# Minibinder swaps against gamma-interferon-inducible lysosomal thiol reductase

The target is gamma-interferon-inducible lysosomal thiol reductase from a flowering plant (Mesangiospermae).

Target sequence: MGADRRAPLLFLLTLALFSAAASARYLQRGSSSGKVSLALYYETLCPYCSNFIVNYLHKLFEDDQLMDIVDLKLVPYGNAKISQNGTVVCQHGKWECVLNKVEACSIDALPSPKKQFDFIYCVEDFVYKYQYSEWAQCFNKVGVDPKPIMDCYNSQRGEELILKYAAETGALQPPHKYVPWVTVNGKPLYDDYQNFLAYICKAYKGSNPPGTCAGISLKNPARTGGNSELDTSPREADTSSINTKLATSAI

Starting binder sequence: MSKKQFRKEIEKEIKRGEKAVEEAIEQLGKNGPDDPETEEVKKALREIMKEQKKEMLNEASFLERFFRR

The predicted pose of the binder on its target:
């Protein structure tokens, strides 16, 4: 007789606690869940990655309201491989490994997303122009101290960052098929990645959408930059020859 | 573009890269003390450019076969 009365009461108490916890998570989610996750998985010498950064991704930083609603993650590794002796082998050769690590170290050493992007944009603009040997000019052009970036590069920290990005790239679900690989809230954009702002605007559920979102539509990407093949969300699979890509992309 | 023009453009780009490294090294010298850590950074930048030049010249030898004589 006593067990029957205790069991209903205990059951009701657990239901009440569960409801309160669910309500707390909902209220907490509504007060803290406003940002859209944007991730770019790339490699520094891929011309399609540099094109995306220079001609598309920069638009994110031209509107402070967009930057207020986006958590940007840049993952320099791309189609690199780790050989059996632990050496990183980059798709576009040694200089991709060098610049992947330089950009990884800039993300690690620079104090704000804006400074990190300005440096990476500068380097990738040189890559886009087939002037990647001039990348070191970006320290002065962006107004950043070379020392913390190069200390990271020249130390075990730089290697640890690349291995971290290798693990992050390797953990992608679904696995990336090519670079640039762009995700919004973890969902890949595939060959529509140049339209990333529309996906951000659709995904944002907060109370203060950026003004630029009012004019953006998923079905009408604003890609009218002429008839260049670089304007059609091009991509590079890990089986592509580095030399063949460079030869066909010669400016 | 002729092979000769291609080779000339690669050499110009290498020189621009070398200049960019030396400008970064000058920035380090103006803003920091001449300590061993700063000297190691200067050395690293020069080694990067030295290896980059080597690889650019190797790549140029391969790529020039796609240009007219």

All structures and outcomes here are computed predictions, and none has been tested by experiment.

1. The first mutant combines Glu13Arg, Met49Phe and Glu59Gln, and is predicted to bind far less tightly than its parent sequence, the starting binder. In helix 1, Glu13 lies against target Gln131, Ser133 and Glu134 and hydrogen bonds to Ser133, whereas Arg13 only bonds to the backbone of target Tyr130. Positions 49 and 59 make little contact either way, but binder Leu45 loses its hold on target Trp135. No single swap can be blamed.

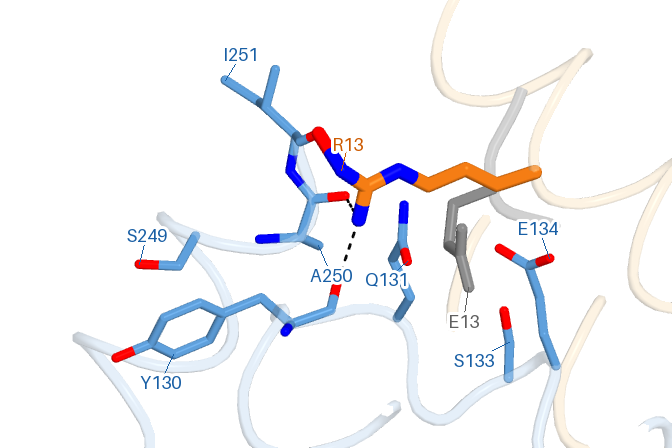
Glu13Arg near target Tyr130, Gln131, Ser133 and Glu134, with the old side chain gray, the new one orange and target residues blue. Dashes in these pictures mark polar contacts in a single prediction; some don't hold up in repeat predictions, and the text doesn't count them.

2. Once Glu13Ala and Phe66Trp are in the sequence, predicted affinity is much lower. Alanine keeps a backbone hydrogen bond with target Ser133 but gives up the glutamate's other contacts, while Trp66 merely grazes target Ile251. The shortened side chain at 13 is a plausible cause, though it is not tested alone.

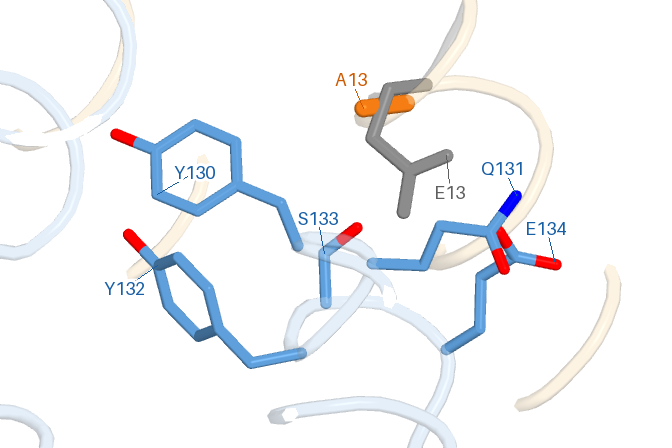
Glu13Ala beside target residues Tyr130 to Glu134.

3. Compared with the parent sequence, the binder carrying Arg16Gln and Phe66Ala shows a predicted loss of affinity. Position 16 still rests on target Glu134, and position 66 has no lasting contact either way. Removing a positive charge beside that glutamate may contribute, but the contacts do not settle it.

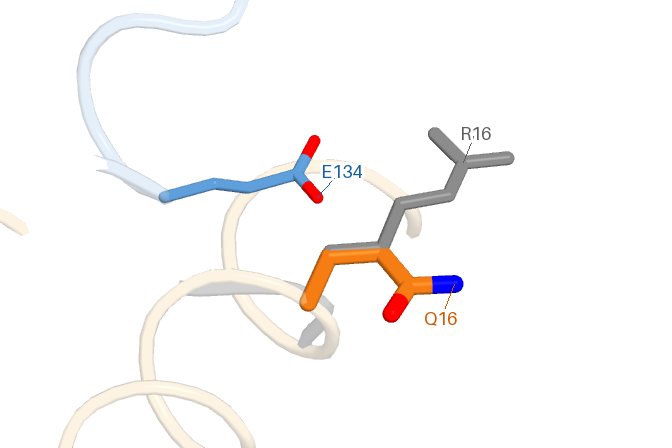
Arg16Gln next to target Glu134.

4. The Glu13Gln mutant is modelled to bind less tightly than the parent sequence. The neutral amide removes a like-charge pairing with target Glu134 and bonds to the backbone of target Tyr130. However, it loses the glutamate's packing and retains only the backbone hydrogen bond with target Ser133. Relieving the repulsion apparently does not pay for these losses.

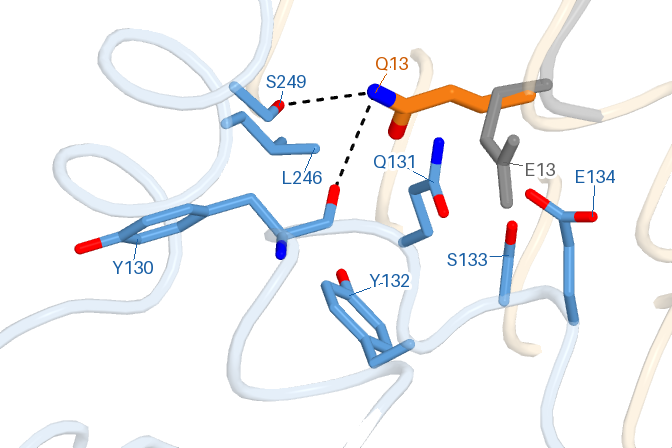
Glu13Gln with target Tyr130, Gln131, Ser133 and Glu134.

5. With Glu13Arg and Glu55Asp in place, expected affinity is higher, and this mutant becomes the parent sequence. Arg13 trades the glutamate's bonds to target Ser133 for one to the backbone of target Tyr130, and still lies against target Gln131. In helix 2, Asp55 keeps the packing on target Trp95 and adds a hydrogen bond to it. The shorter acid may sit better against the indole NH, though this pair alone cannot apportion the gain.

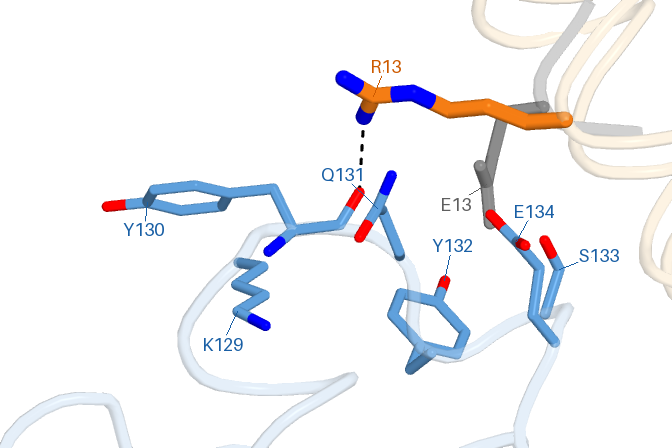
Glu13Arg alongside target residues Lys129 to Glu134.

6. Against the new parent sequence, the binder carrying Ile48Tyr shows a large predicted loss of affinity. Ile48, in helix 2, fits among target Val98, Trp135 and Tyr153. With tyrosine, the binder has no reliably predicted position on the target, so there are no new contacts to interpret. The ring is probably too bulky for this hydrophobic site.

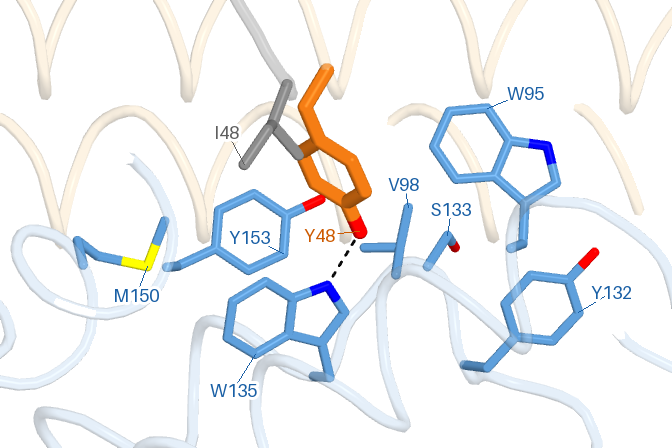
Ile48Tyr among target Trp95, Val98, Trp135 and Tyr153.

7. The Glu51Arg mutant is predicted to form a much weaker complex than the parent sequence. Both side chains lie on target Trp95, but only the glutamate forms a salt bridge with target Lys94. Reversing the charge removes that bridge and puts a cation near the lysine, which likely explains the drop.

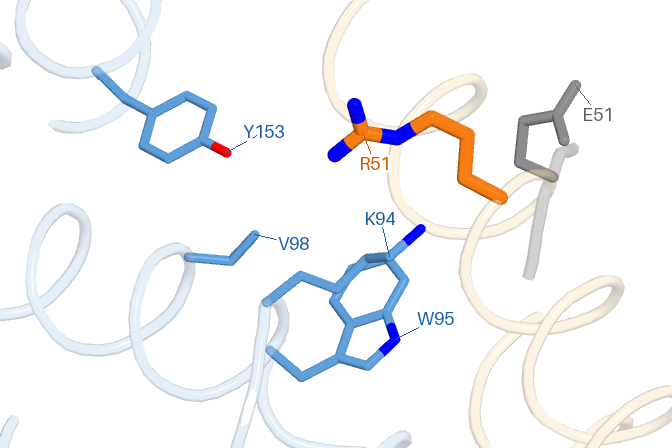
Glu51Arg near target Lys94 and Trp95.

8. Once Arg13Gln is in the sequence, predicted affinity is essentially unchanged, and the parent keeps Arg13. Glutamine preserves the hydrogen bond to the backbone of target Tyr130 but no longer leans on target Gln131, so the positive charge seems dispensable. This design differs from mutant 4 only by Glu55Asp and fares better, which points to Asp55 as the main source of the gain in mutant 5.

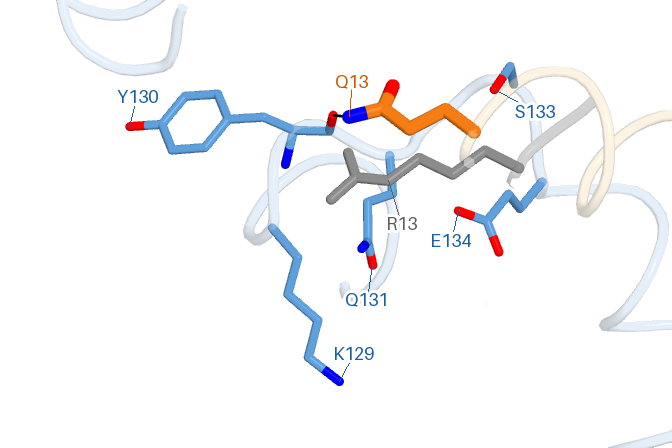
Arg13Gln beside target Tyr130 and Gln131.

9. Relative to the parent sequence, the binder carrying Gln52Met shows a computed gain in affinity, and it becomes the next parent. In helix 2, Gln52 touches target Trp95 and Ser133, and methionine extends this contact to target Tyr132 and Trp135. A flexible nonpolar chain probably suits the aromatic cluster better than an amide does. Binder Glu40 also picks up a backbone hydrogen bond with target Asn154.

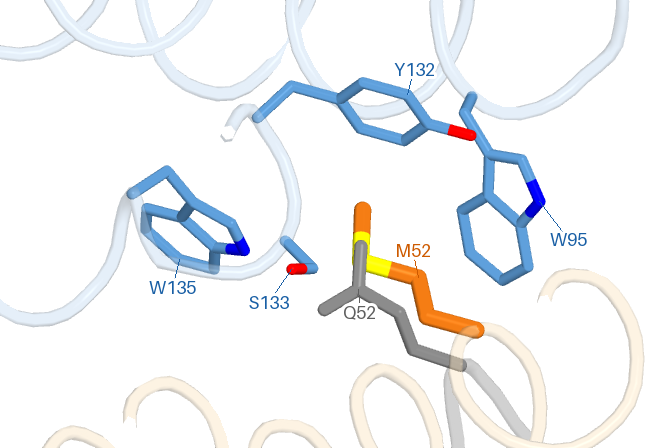
Gln52Met among target Trp95, Tyr132, Ser133 and Trp135.

10. The mutant with Ala20Pro and Leu28Phe is expected to bind less tightly than the parent sequence. Ala20 sits against target Ala136 and Gln137, whereas proline only brushes Gln137. Phe28 keeps target Pro146 but exchanges Lys147 for Phe139. The binder shifts, losing the Arg13 bond to target Tyr130 and the Arg16 salt bridge with target Glu134. Proline may distort helix 1, although the larger ring could also displace it.

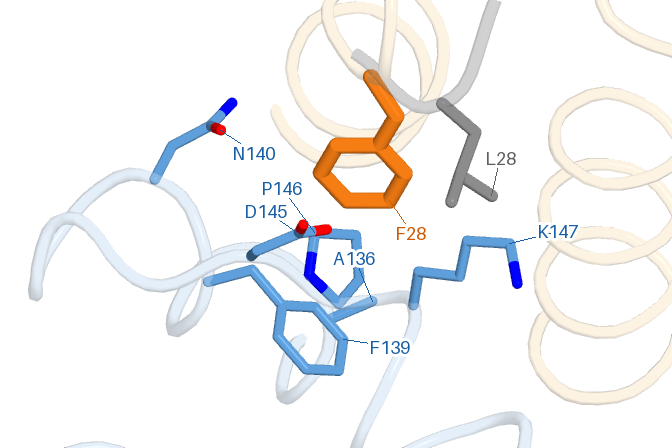
Leu28Phe near target Phe139, Pro146 and Lys147.

11. With Arg13Ala, Ala20Ser and Leu63Glu together, predicted affinity is lower. Ala13 still touches target Gln131 and makes a backbone hydrogen bond with target Ser133, but loses the arginine's bonds to the backbones of target Tyr130 and Ala250. Ser20 keeps the alanine's contacts, and Glu63 makes no stable ones. The binder again moves, and its Gln27 loses a bond to the backbone of target Val144. The cost cannot be assigned to one swap.

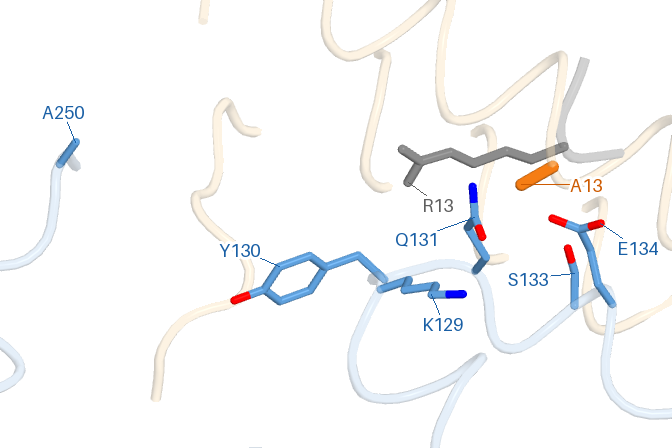
Arg13Ala with target Tyr130, Gln131, Ser133 and Ala250.

12. Compared with the parent sequence, the binder carrying Met49Gln shows no real change in predicted affinity, and Met49 stays. Either side chain only skims target Ser133, so this helix 2 position seems marginal to the interface. New contacts elsewhere, with target Lys129 and Tyr130, come with the loss of the bond from binder Gln27 to target Val144.

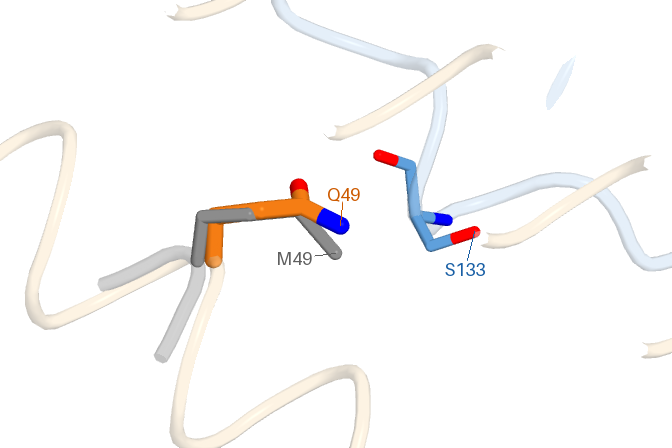
Met49Gln next to target Ser133.

13. The mutant with Glu9Lys and Arg16Lys is modelled to bind about as tightly as the parent sequence, which is retained. Lys9 reaches the backbone of Ile251 at the target's C-terminus, where Glu9 has no regular partner. Lys16 still rests on target Glu134 but lacks the arginine's salt bridge. These effects may cancel, or both may be small.

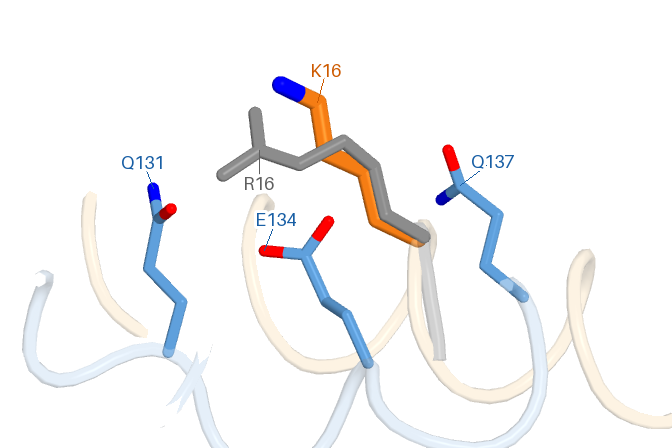
Arg16Lys near target Gln131, Glu134 and Gln137.

14. Once Phe6Tyr, Gly32Tyr and Leu63Lys are in the sequence, predicted affinity is higher, and all three swaps pass into the parent. In the loop between the helices, Gly32 offers the target no consistent contact, whereas Tyr32 hydrogen bonds to target Asp145 and lies against both it and Lys147. Nearby, binder Asp35 gains a salt bridge with that lysine and binder Thr38 settles against it. Positions 6 and 63 give up their contacts with the target's tail. The contacts suggest the loop as the source of the gain, but no mutant isolates Tyr32.

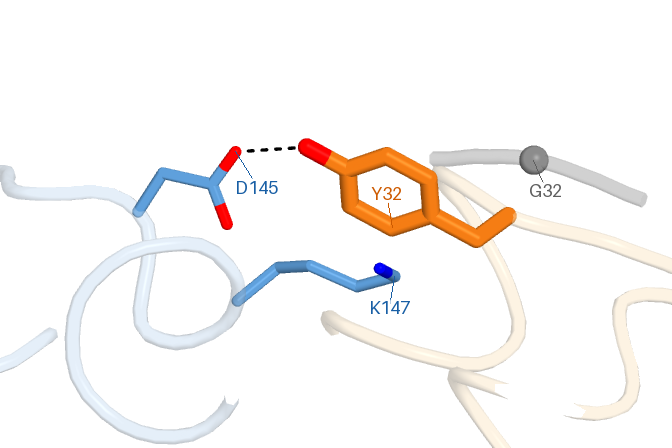
Gly32Tyr beside target Asp145 and Lys147.

15. Relative to the parent sequence, the binder carrying Ile48Val shows about the same computed affinity, so Ile48 remains. Valine holds on to target Tyr153 but no longer reaches target Val98, while binder Glu51 regains its salt bridge with target Lys94. Taken with mutant 6, this suggests the site accepts a slightly smaller branched side chain much more readily than a large ring.

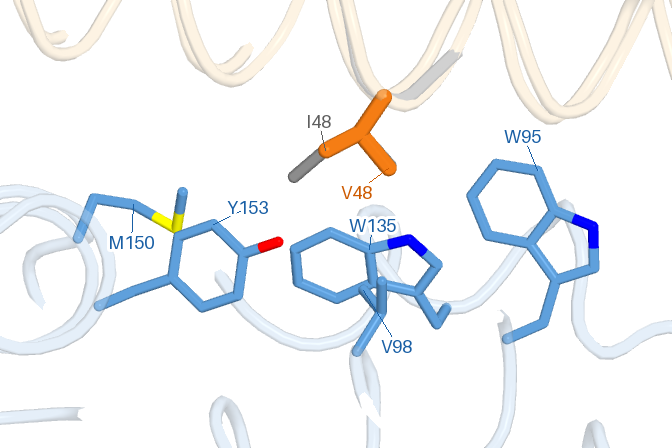
Ile48Val among target Val98, Trp135 and Tyr153.

16. The mutant with Val21Gly and Leu28Ile is predicted to bind about as tightly as the parent sequence, and neither swap is kept. Position 21 hardly meets target Ala136 in either form. Ile28 covers target Pro146 and Lys147 just as leucine does, so an aliphatic side chain of similar size appears to serve equally well.

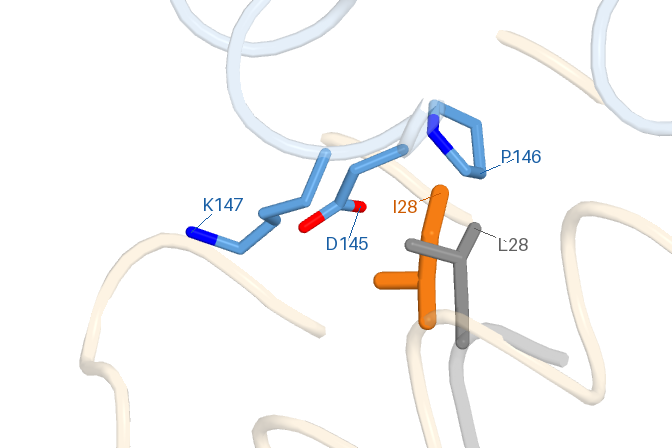
Leu28Ile against target Pro146 and Lys147.

The best design overall is mutant 14, which carries Phe6Tyr, Glu13Arg, Gly32Tyr, Gln52Met, Glu55Asp and Leu63Lys. It is predicted to bind far more tightly than the starting binder, through a confidently modelled interface.

Final binder sequence: MSKKQYRKEIEKRIKRGEKAVEEAIEQLGKNYPDDPETEEVKKALREIMKEMKKDMLNEASFKERFFRR

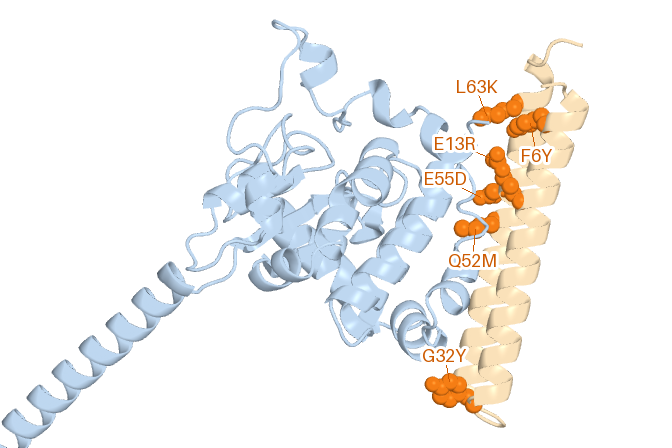
The whole final complex, with the target pale blue, the binder pale orange and side chains that differ from the start shown as orange spheres.

The predictions favor a binder whose helix 2 lays nonpolar side chains along the target's aromatic and hydrophobic residues. Met52 meets target Trp95, Tyr132 and Trp135, isoleucine or valine at 48 meets target Tyr153, and the untested Val41 and Leu45 cover target Met150. Acids are favored at the edge of this patch, with Glu51 near target Lys94 and Asp55 bonding to target Trp95.

On helix 1, the preferred designs with Asp55 have arginine or glutamine at 13, bonding to the backbone of target Tyr130. They also have a basic residue at 16 beside target Glu134, alanine at 20, and leucine or isoleucine at 28 over target Pro146. Tyr32, Asp35 and Glu37 engage target Asp145 and Lys147 in the best design.

The clearest things to avoid are a bulky ring at 48 and a positive charge at 51. Alanine at 13 and proline at 20 also accompany weaker predicted binding, though only in combination with other swaps.